# Fitting a minibinder to a HEAT repeat surface

The surface this binder covers is a set of helices on a bacterial HEAT repeat domain-containing protein. Leucine, isoleucine and aromatic side chains make its middle largely hydrophobic, with a proline toward one end and polar and charged residues around the rim.

Target sequence: MTIIDKLATSLHRKDEGPNQELAKEIANRDDRAAVKELVDNLHHSDKNIQSDCIKVLYEIGDLQPSLIAEYIQEFVAMLDHKNNRLVWGL

The starting design is a helical minibinder of 89 residues: SNSEEEFIEELAELIKEKLEERGDEELEMIITMIFNVAKADPKVLSAIEMAREFKDKLEIMIEKVEDEEDKEFLEELAEEIEELIKKYQ

The two are predicted to dock like this:
């Protein structure tokens, strides 16, 4: 079972409970491998999986930002990608 | 007086307010993640350098955008970020 299998979308849930619970588990366990898996899926073909990865990483960053700190350049790249989509959508 | 932590909080609040006008919750979350990292460990990323890189990317977007309201929004955001950078330099 991968971290992706535990996301709200993968559990067919519409609420944020699964994502928040997963973030707490990852932060409490200092689970760096789980963080890497979430980051690796920031460009997943399923937009709902992408969104859930962002949400879990956001919650981890609120709980223990040191766990996501090494991936800051990936988050900046994600911001740049969002700005380009804004341009294309105009 | 002015600290890097105050700059980060002011920048986050500025961007959050502008992005709420557009209703893009994902961009707000991404920016909050960046600022939480910067607040916890400023050695990882200079907040001023990050803000300058973001502003530079906005200016590239401004050149491509044709809708005048969107162009004005991006221009205002870039200008406010520049002014905040100057305040803390």
């Amino acid at each position: 079972m991968t971290i992706i299998d535990k996301l709200a979308t993968s559990l067919h849930r519409k609420d944020e409970g699964p994502n928040q619970e997963l973030a707490k588990e990852i932060a409490n366990r200092d689970d760096r491998a789980a963080v890497k898996e979430l980051v690796d899926n920031l460009h997943h073909s399923d937009k709902n999986i992408q969104s859930d990865c962002i949400k879990v990483l956001y919650e981890i960053g609120d709980l223990q930002p040191s766990l996501i700190a090494e991936y800051i350049q990936e988050f900046v790249a994600m911001l740049d990608h969002k700005n380009n989509r804004l341009v294309w959508g105009l | 007086s002015n600290s890097e932590e105050e700059f980060i909080e002011e920048l986050a609040e500025l961007i959050k307010e502008k992005l709420e006008e557009r209703g893009d919750e994902e961009l707000e979350m991404i920016i909050t993640m960046i600022f939480n990292v910067a607040k916890a460990d400023p050695k990882v990323l200079s907040a001023i350098e990050m803000a300058r890189e973001f502003k530079d990317k906005l200016e590239i977007m401004i050149e491509k955008v044709e809708d005048e309201e969107d162009k004005e929004f991006l221009e205002e955001l870039a200008e406010e970020i520049e002014e905040l950078i100057k305040k803390y330099q």

All structures and effects on binding here are computed predictions, with no laboratory measurement behind them. Each round applies one or more changes to the working design, the best binder so far, and is judged against it.

## Helix 2 across the target face

Round 1 tries N36F, which is predicted to diminish binding. Binder N36, on helix 2, only grazes target G61, D62 and P65. A phenyl ring may be too bulky or too nonpolar for this edge, but the variant cannot be placed reliably on the target, so there are no new contacts to check that against. The asparagine stays.

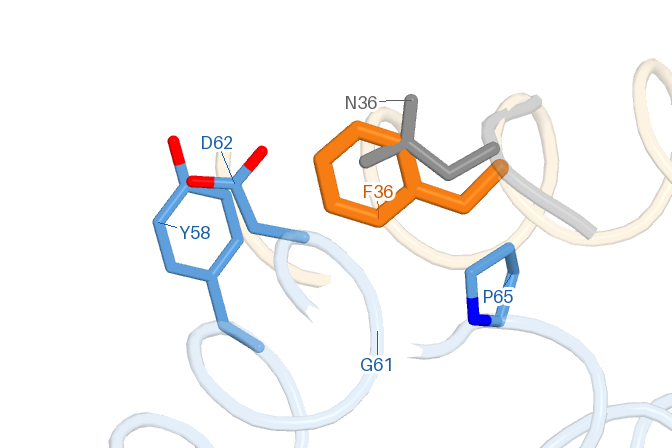
N36F beside target Y58, G61, D62 and P65, with the old side chain in gray, the new one in orange and target residues in blue. These views use one predicted model apiece and draw its polar contacts as dashes; some don't hold up in repeat predictions, and the text doesn't count them.

In round 2, M29V/M33E/L74Q is expected to reduce affinity. Binder M29 lies against target I54, K55 and Y58, and binder M33 against target L57, Y58 and I68, while L74 on helix 4 makes no lasting contact. Again no dependable complex emerges. Burying a glutamate among hydrophobic residues is a plausible cost, though the three changes cannot be separated. All are dropped.

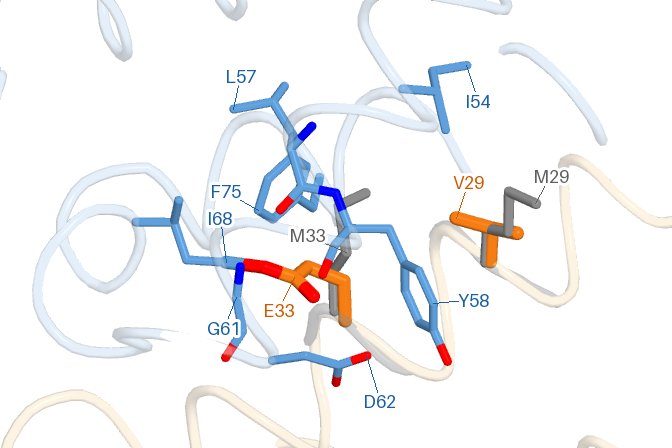
M33E and M29V near target I54, L57, Y58, I68 and F75.

## Helix 3 and its neighbors on the target

Round 3 makes the single change M61L, and it is predicted to boost binding greatly. The methionine, on helix 3, reaches target N83 and L86. The leucine instead rests on target V76 and L79, and the binder shifts: its L27 moves from target K82 to L79, its K64 meets target V76, and its E26 gives up a hydrogen bond to target S51. The shorter, branched side chain probably fits this hydrophobic pair more snugly. M61L enters the working design.

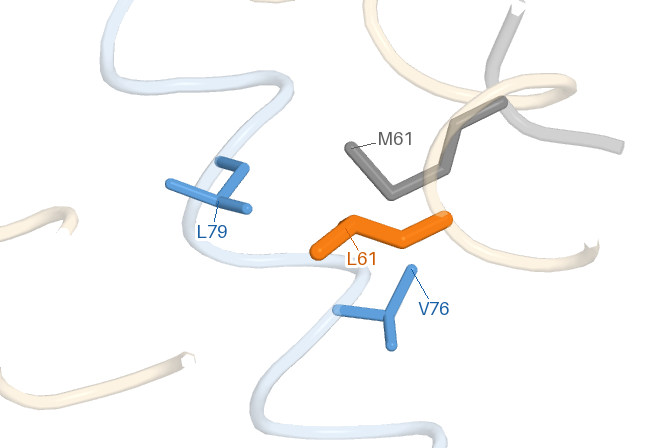
M61L with target V76 and L79, the old binder laid onto the new pose.

## The two ends of helix 2

V37A, in round 4, is expected to reduce affinity. Binder V37 nestles among target I68, A69 and I72. Alanine keeps those neighbors and adds target F75 as the binder moves, but binder M33 loses target I54 and binder K64 loses target V76. Touching more residues need not mean filling the space better, and the valine is retained.

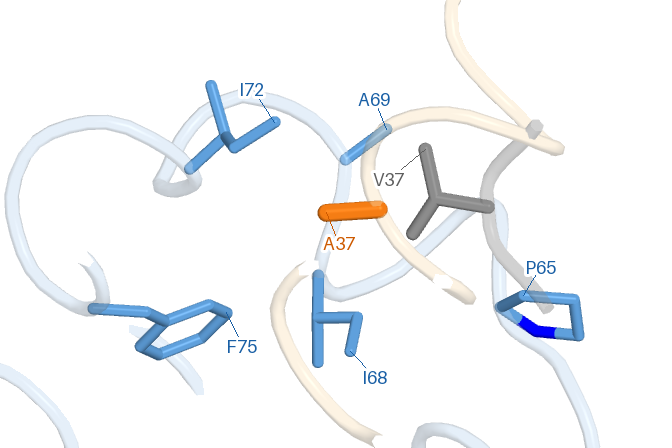
V37A among target P65, I68, A69, I72 and F75.

Round 5 tests L27Q/A40S, a pair predicted to diminish binding sharply. Each position keeps its partner, target L79 for binder residue 27 and target P65 for binder residue 40. The binder slides, however, and its D24 loses a salt bridge to target K82. Both changes set polar groups against nonpolar side chains, so either could be responsible, and neither is kept.

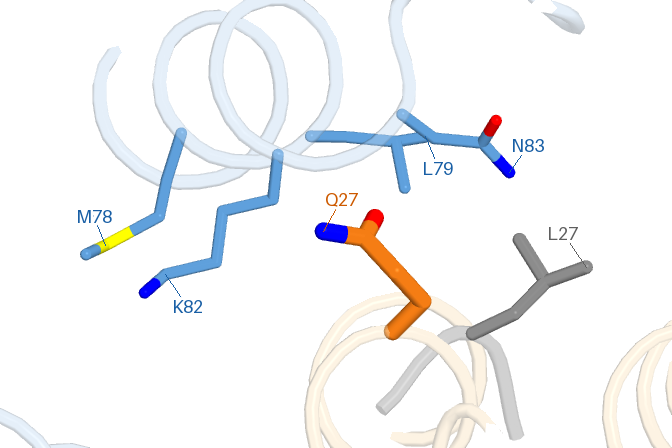
L27Q near target M78, L79, K82 and N83.

Round 6 brings L27A/K64Y/V65D, which is expected to reduce affinity substantially. Alanine at binder position 27 only brushes target L79, which the leucine covers. Tyrosine at 64 loses the lysine's contact with target V76, and aspartate at loop position 65 loses the valine's light touch on target L79 and D80. Thinner packing over this patch may explain the result. The working design is unchanged.

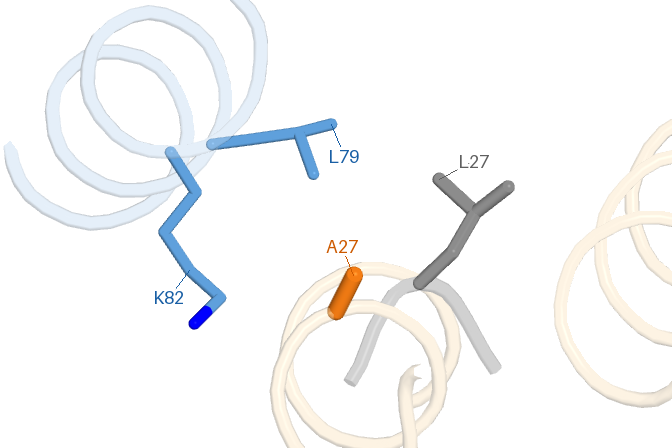
L27A beside target L79 and K82.

In round 7, N36S is predicted to diminish binding. Serine still skims target G61 and P65 but no longer reaches D62. With both a larger and a smaller replacement faring worse, asparagine seems to offer a useful mix of reach and polarity, although such faint contacts are thin evidence. Binder N36 remains.

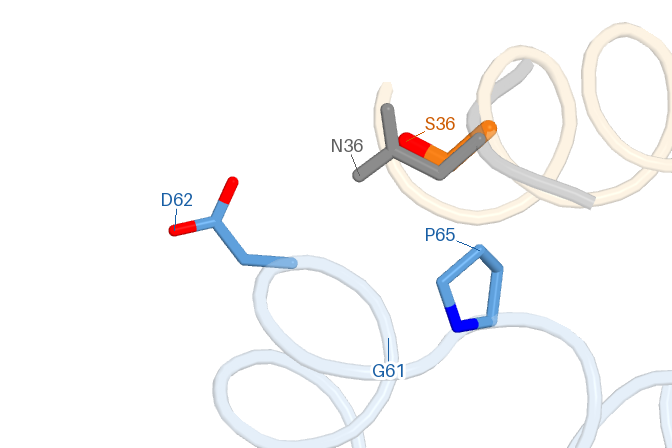
N36S next to target G61, D62 and P65.

Round 8 combines V37A/A40G and is expected to enhance affinity greatly. As in round 4, binder A37 adds target F75 to the valine's partners. Binder A40 presses on target P65, whereas glycine only lightly meets P65, S66 and A69. Along the helix, binder M29, I30 and I34 gain target I54, M78 and F75 respectively, though binder M33 lets go of target I54 and I68.

Rounds 4 and 8 start from the same design, so A40G is what turns V37A from a loss into a gain. Removing the methyl group opposite the proline may let the trimmed helix settle closer. Glycine is not tested with valine at 37, so its effect alone is unknown. Both changes are carried forward.

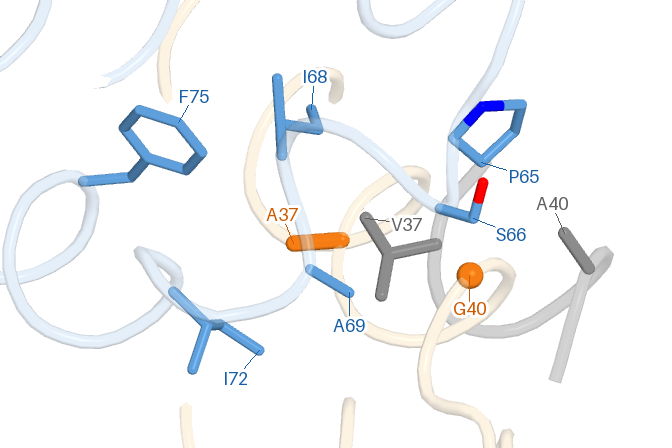
V37A and A40G facing target P65, S66, I68, A69, I72 and F75.

M33I/N36A/G40A, the set in round 9, is predicted to diminish binding severely. Binder M33 now touches target L57, Y58, F75 and M78, and isoleucine trades M78 for I54. Alanine at binder position 36 keeps the asparagine's contact with target G61, and alanine at 40 again presses on target P65. The binder shifts, separating its D24 from target K82 and its L61 from target V76. The restored methyl group may contribute, but this round cannot apportion the cost. The set is discarded.

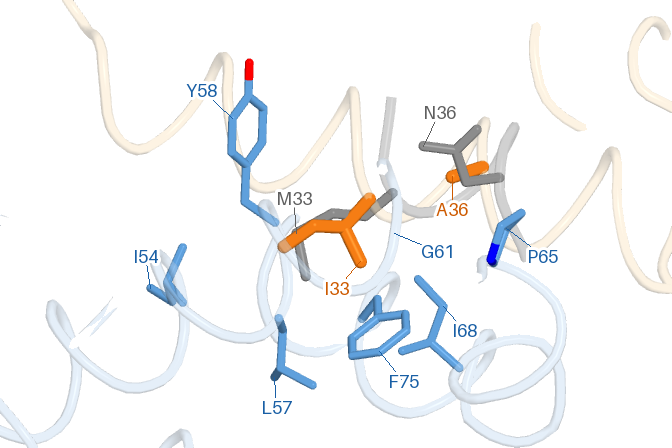
M33I and N36A with target I54, L57, Y58, G61, P65 and F75.

## The binder's loops and the middle of helix 2

Round 10 introduces L45M/E63N/K64E, which is predicted to boost binding. Binder positions 45, in a loop, and 63, on helix 3, have no stable target contact before or after. Position 64 makes a backbone hydrogen bond to target N83 with either side chain. The contact gained lies elsewhere, a hydrogen bond from binder N36 to the backbone of target G61. The local contacts do not explain the improvement, and all three changes join the working design with the credit undivided.

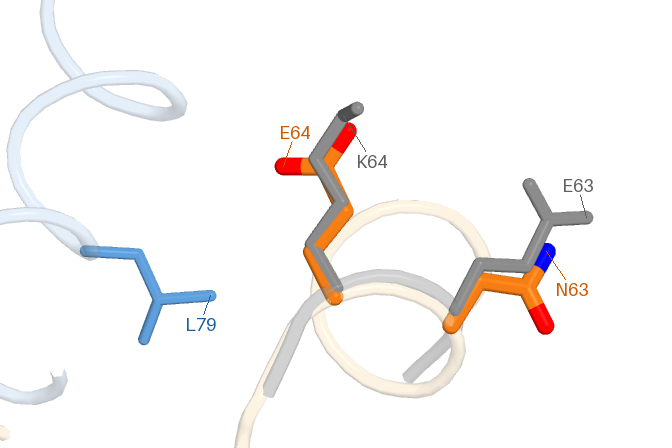
K64E and E63N, with target L79.

In round 11, E20K/M33I/V65A is expected to reduce affinity by a wide margin. Binder position 20, on helix 1, stays clear of the target. Isoleucine at 33 again swaps target M78 for I54, and alanine at 65 gives up the valine's contact with target L79. The binder also moves, losing its D24 salt bridge and N36 hydrogen bond. Suspicion falls on M33I, shared with round 9, but V65A could matter too. None is adopted.

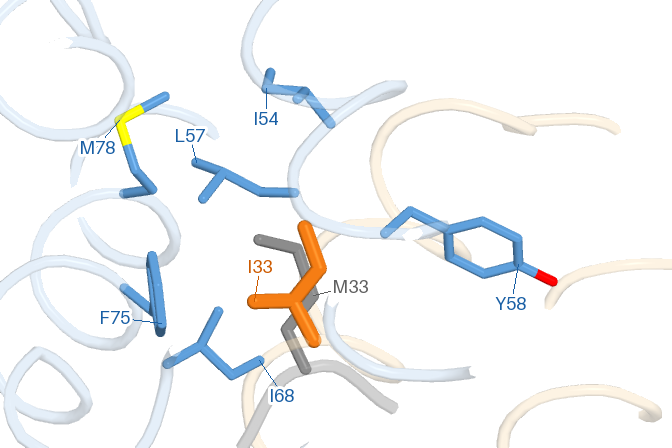
M33I amid target I54, L57, Y58, I68, F75 and M78.

Round 12 takes M33I alone, and it is predicted to diminish binding strongly. The same exchange of target M78 for I54 appears, while binder N36 loses its hydrogen bond and binder A37 loses target A69. This one change is therefore enough for a large loss. Methionine is long and flexible, whereas isoleucine branches next to the backbone, so the site appears to need reach and shape as well as hydrophobicity. The methionine stays.

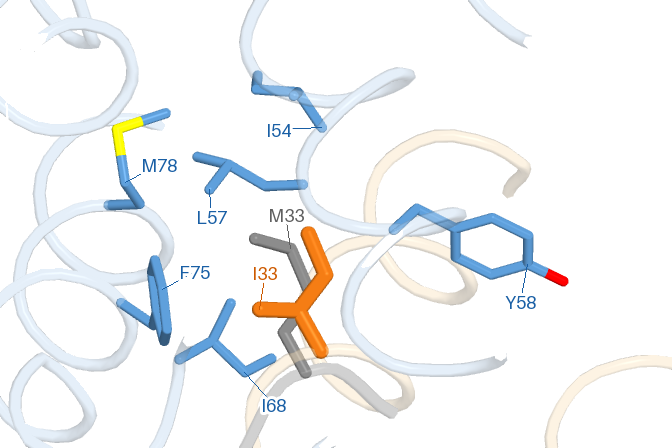
M33I as a single change, with target I54, L57, Y58, I68, F75 and M78.

A38L follows in round 13 and is expected to reduce affinity. Binder A38 scarcely reaches target I72, and leucine makes fuller contact with it. Meanwhile binder M33 loses target M78, binder I60 loses target V76, and the hydrogen bond to target G61 disappears. The added bulk may gain one contact by disturbing the fit around it. The working design keeps alanine.

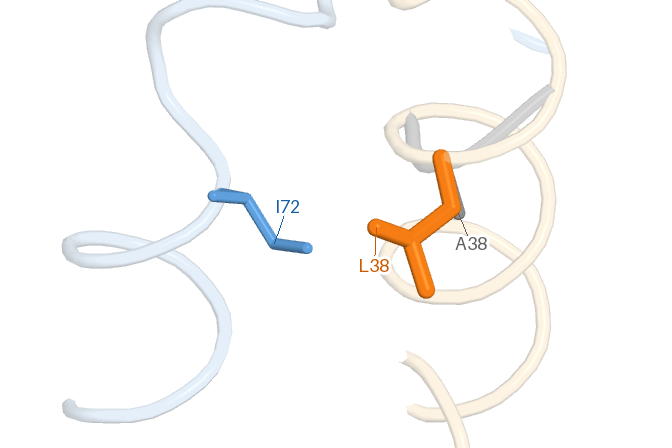
A38L beside target I72.

## The rim of the interface

Round 14 applies K39R/V44I/D70L, which is predicted to leave binding about the same. Arginine at binder position 39 extends the lysine's glancing contact with target P65 to G61 and D62, and loop position 44 stays off the interface. On helix 4, D70L replaces a salt bridge to target K82 with packing against target N83. Binder D24 also loses its bridge to that lysine, while binder E26 forms one. Gains and losses may roughly cancel, and the changes are not taken up.

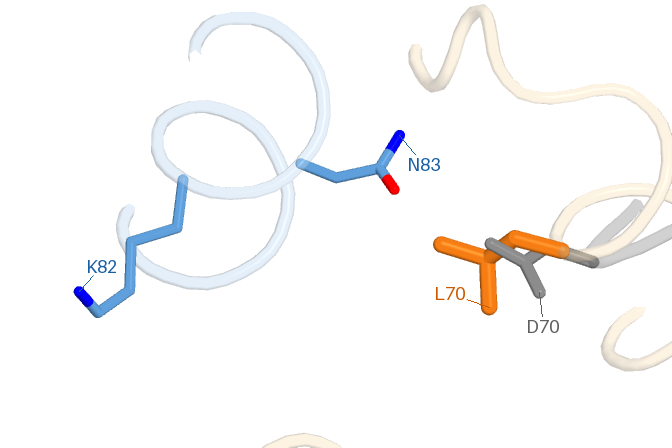
D70L near target K82 and N83.

In round 15, E25I/M29Q/K57V is expected to reduce affinity steeply. Binder E25 leans on target L90, a contact isoleucine does not hold. Binder M29 spans target I54, K55, Y58 and W88, of which glutamine keeps only I54 and Y58. Binder K57, on helix 3, lies across target I72 and V76, and valine reaches only I72. Charged residues can pack through their carbon chains, so a more hydrophobic replacement may cover less. Any of these losses could matter, and the set is rejected.

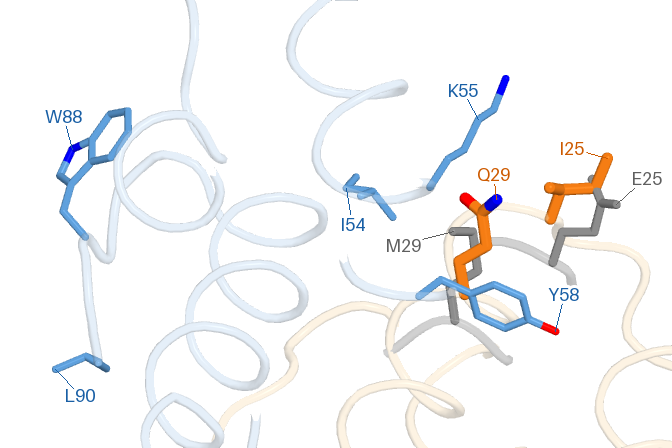
M29Q and E25I with target I54, K55, Y58, W88 and L90.

## Around target M78, L79 and W88

Round 16 tries D24E/I30L/V65N, predicted to diminish binding greatly. Glutamate at binder loop position 24 does not keep the aspartate's salt bridge to target K82, and asparagine at 65 loses the valine's hold on target L79. On helix 2, binder I30 touches target M78 and W88, whereas leucine meets I54, M78 and L79. The binder shifts, and its K57 leaves target I72 and V76. With several contacts failing together, no single cause stands out. The working design stands.

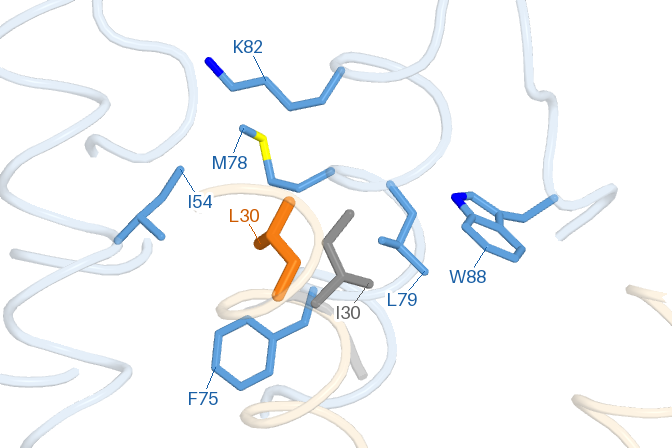
I30L among target I54, F75, M78, L79, K82 and W88.

I30L/L74F, in round 17, is expected to reduce affinity. Leucine at binder position 30 exchanges target W88 for L79, and phenylalanine brings binder position 74 onto that same target leucine. Binder L27 and I31 gather there too, while binder V65 loses it and binder E64 loses its backbone hydrogen bond to target N83. Crowding around target L79 is one possible reading. The pair is set aside.

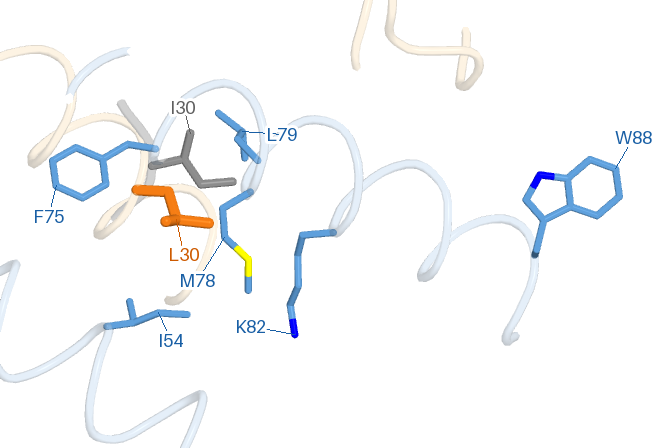
I30L in round 17, with target residues including M78, L79 and W88.

Round 18 isolates I30L, which is expected to leave affinity essentially unchanged. Leucine rests on target L79 in place of M78 and W88, apparently an even trade. The losses in rounds 16 and 17 therefore probably arise from the accompanying changes, alone or in combination with I30L. The isoleucine is retained.

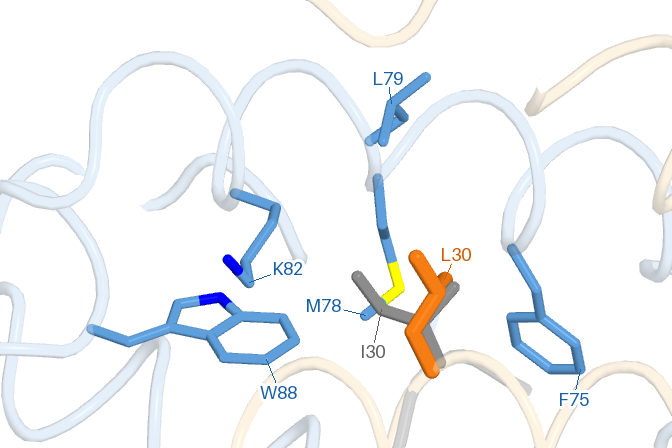
I30L alone, beside target F75, M78, L79, K82 and W88.

## The interface as a whole

The best design overall is the one from round 10. It carries V37A/A40G/L45M/M61L/E63N/K64E, which together are predicted to boost binding greatly over the start, and its interface is modelled with confidence.

Final sequence: SNSEEEFIEELAELIKEKLEERGDEELEMIITMIFNAAKGDPKVMSAIEMAREFKDKLEILINEVEDEEDKEFLEELAEEIEELIKKYQ

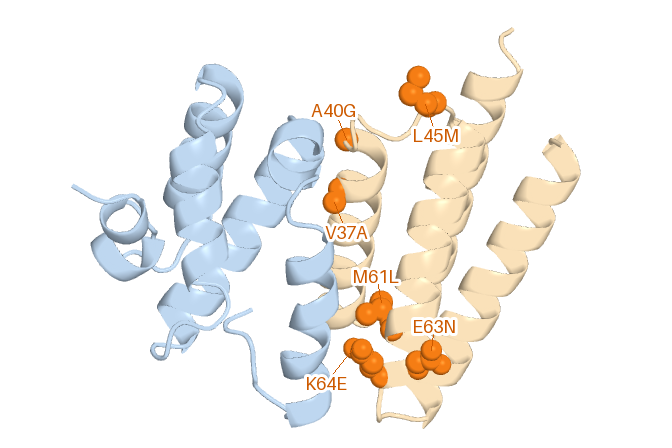
The whole final complex, with the target in pale blue, the binder in pale orange and side chains that differ from the start as orange spheres.

The predictions favor a binder that lays a hydrophobic stripe of helix 2 across the target. Binder M29 covers target I54, Y58 and W88, binder M33 reaches target L57, F75 and M78, and binder I34 meets target I72, F75 and V76. Position 30 accepts isoleucine or leucine. Toward target P65, the favored residues are small, alanine at 37 together with glycine at 40, beside an asparagine at 36 that bonds to the backbone of target G61.

On helix 3, the predictions favor leucine at 61 against target V76 and L79. Evidence from combined changes also supports keeping the binder's long K57, its nonpolar L27 and V65, and its D24 paired with target K82. They disfavor isoleucine, and probably a charge, at binder position 33, as well as phenylalanine or serine at 36, leucine at 38, and shrinking position 37 while position 40 is still alanine.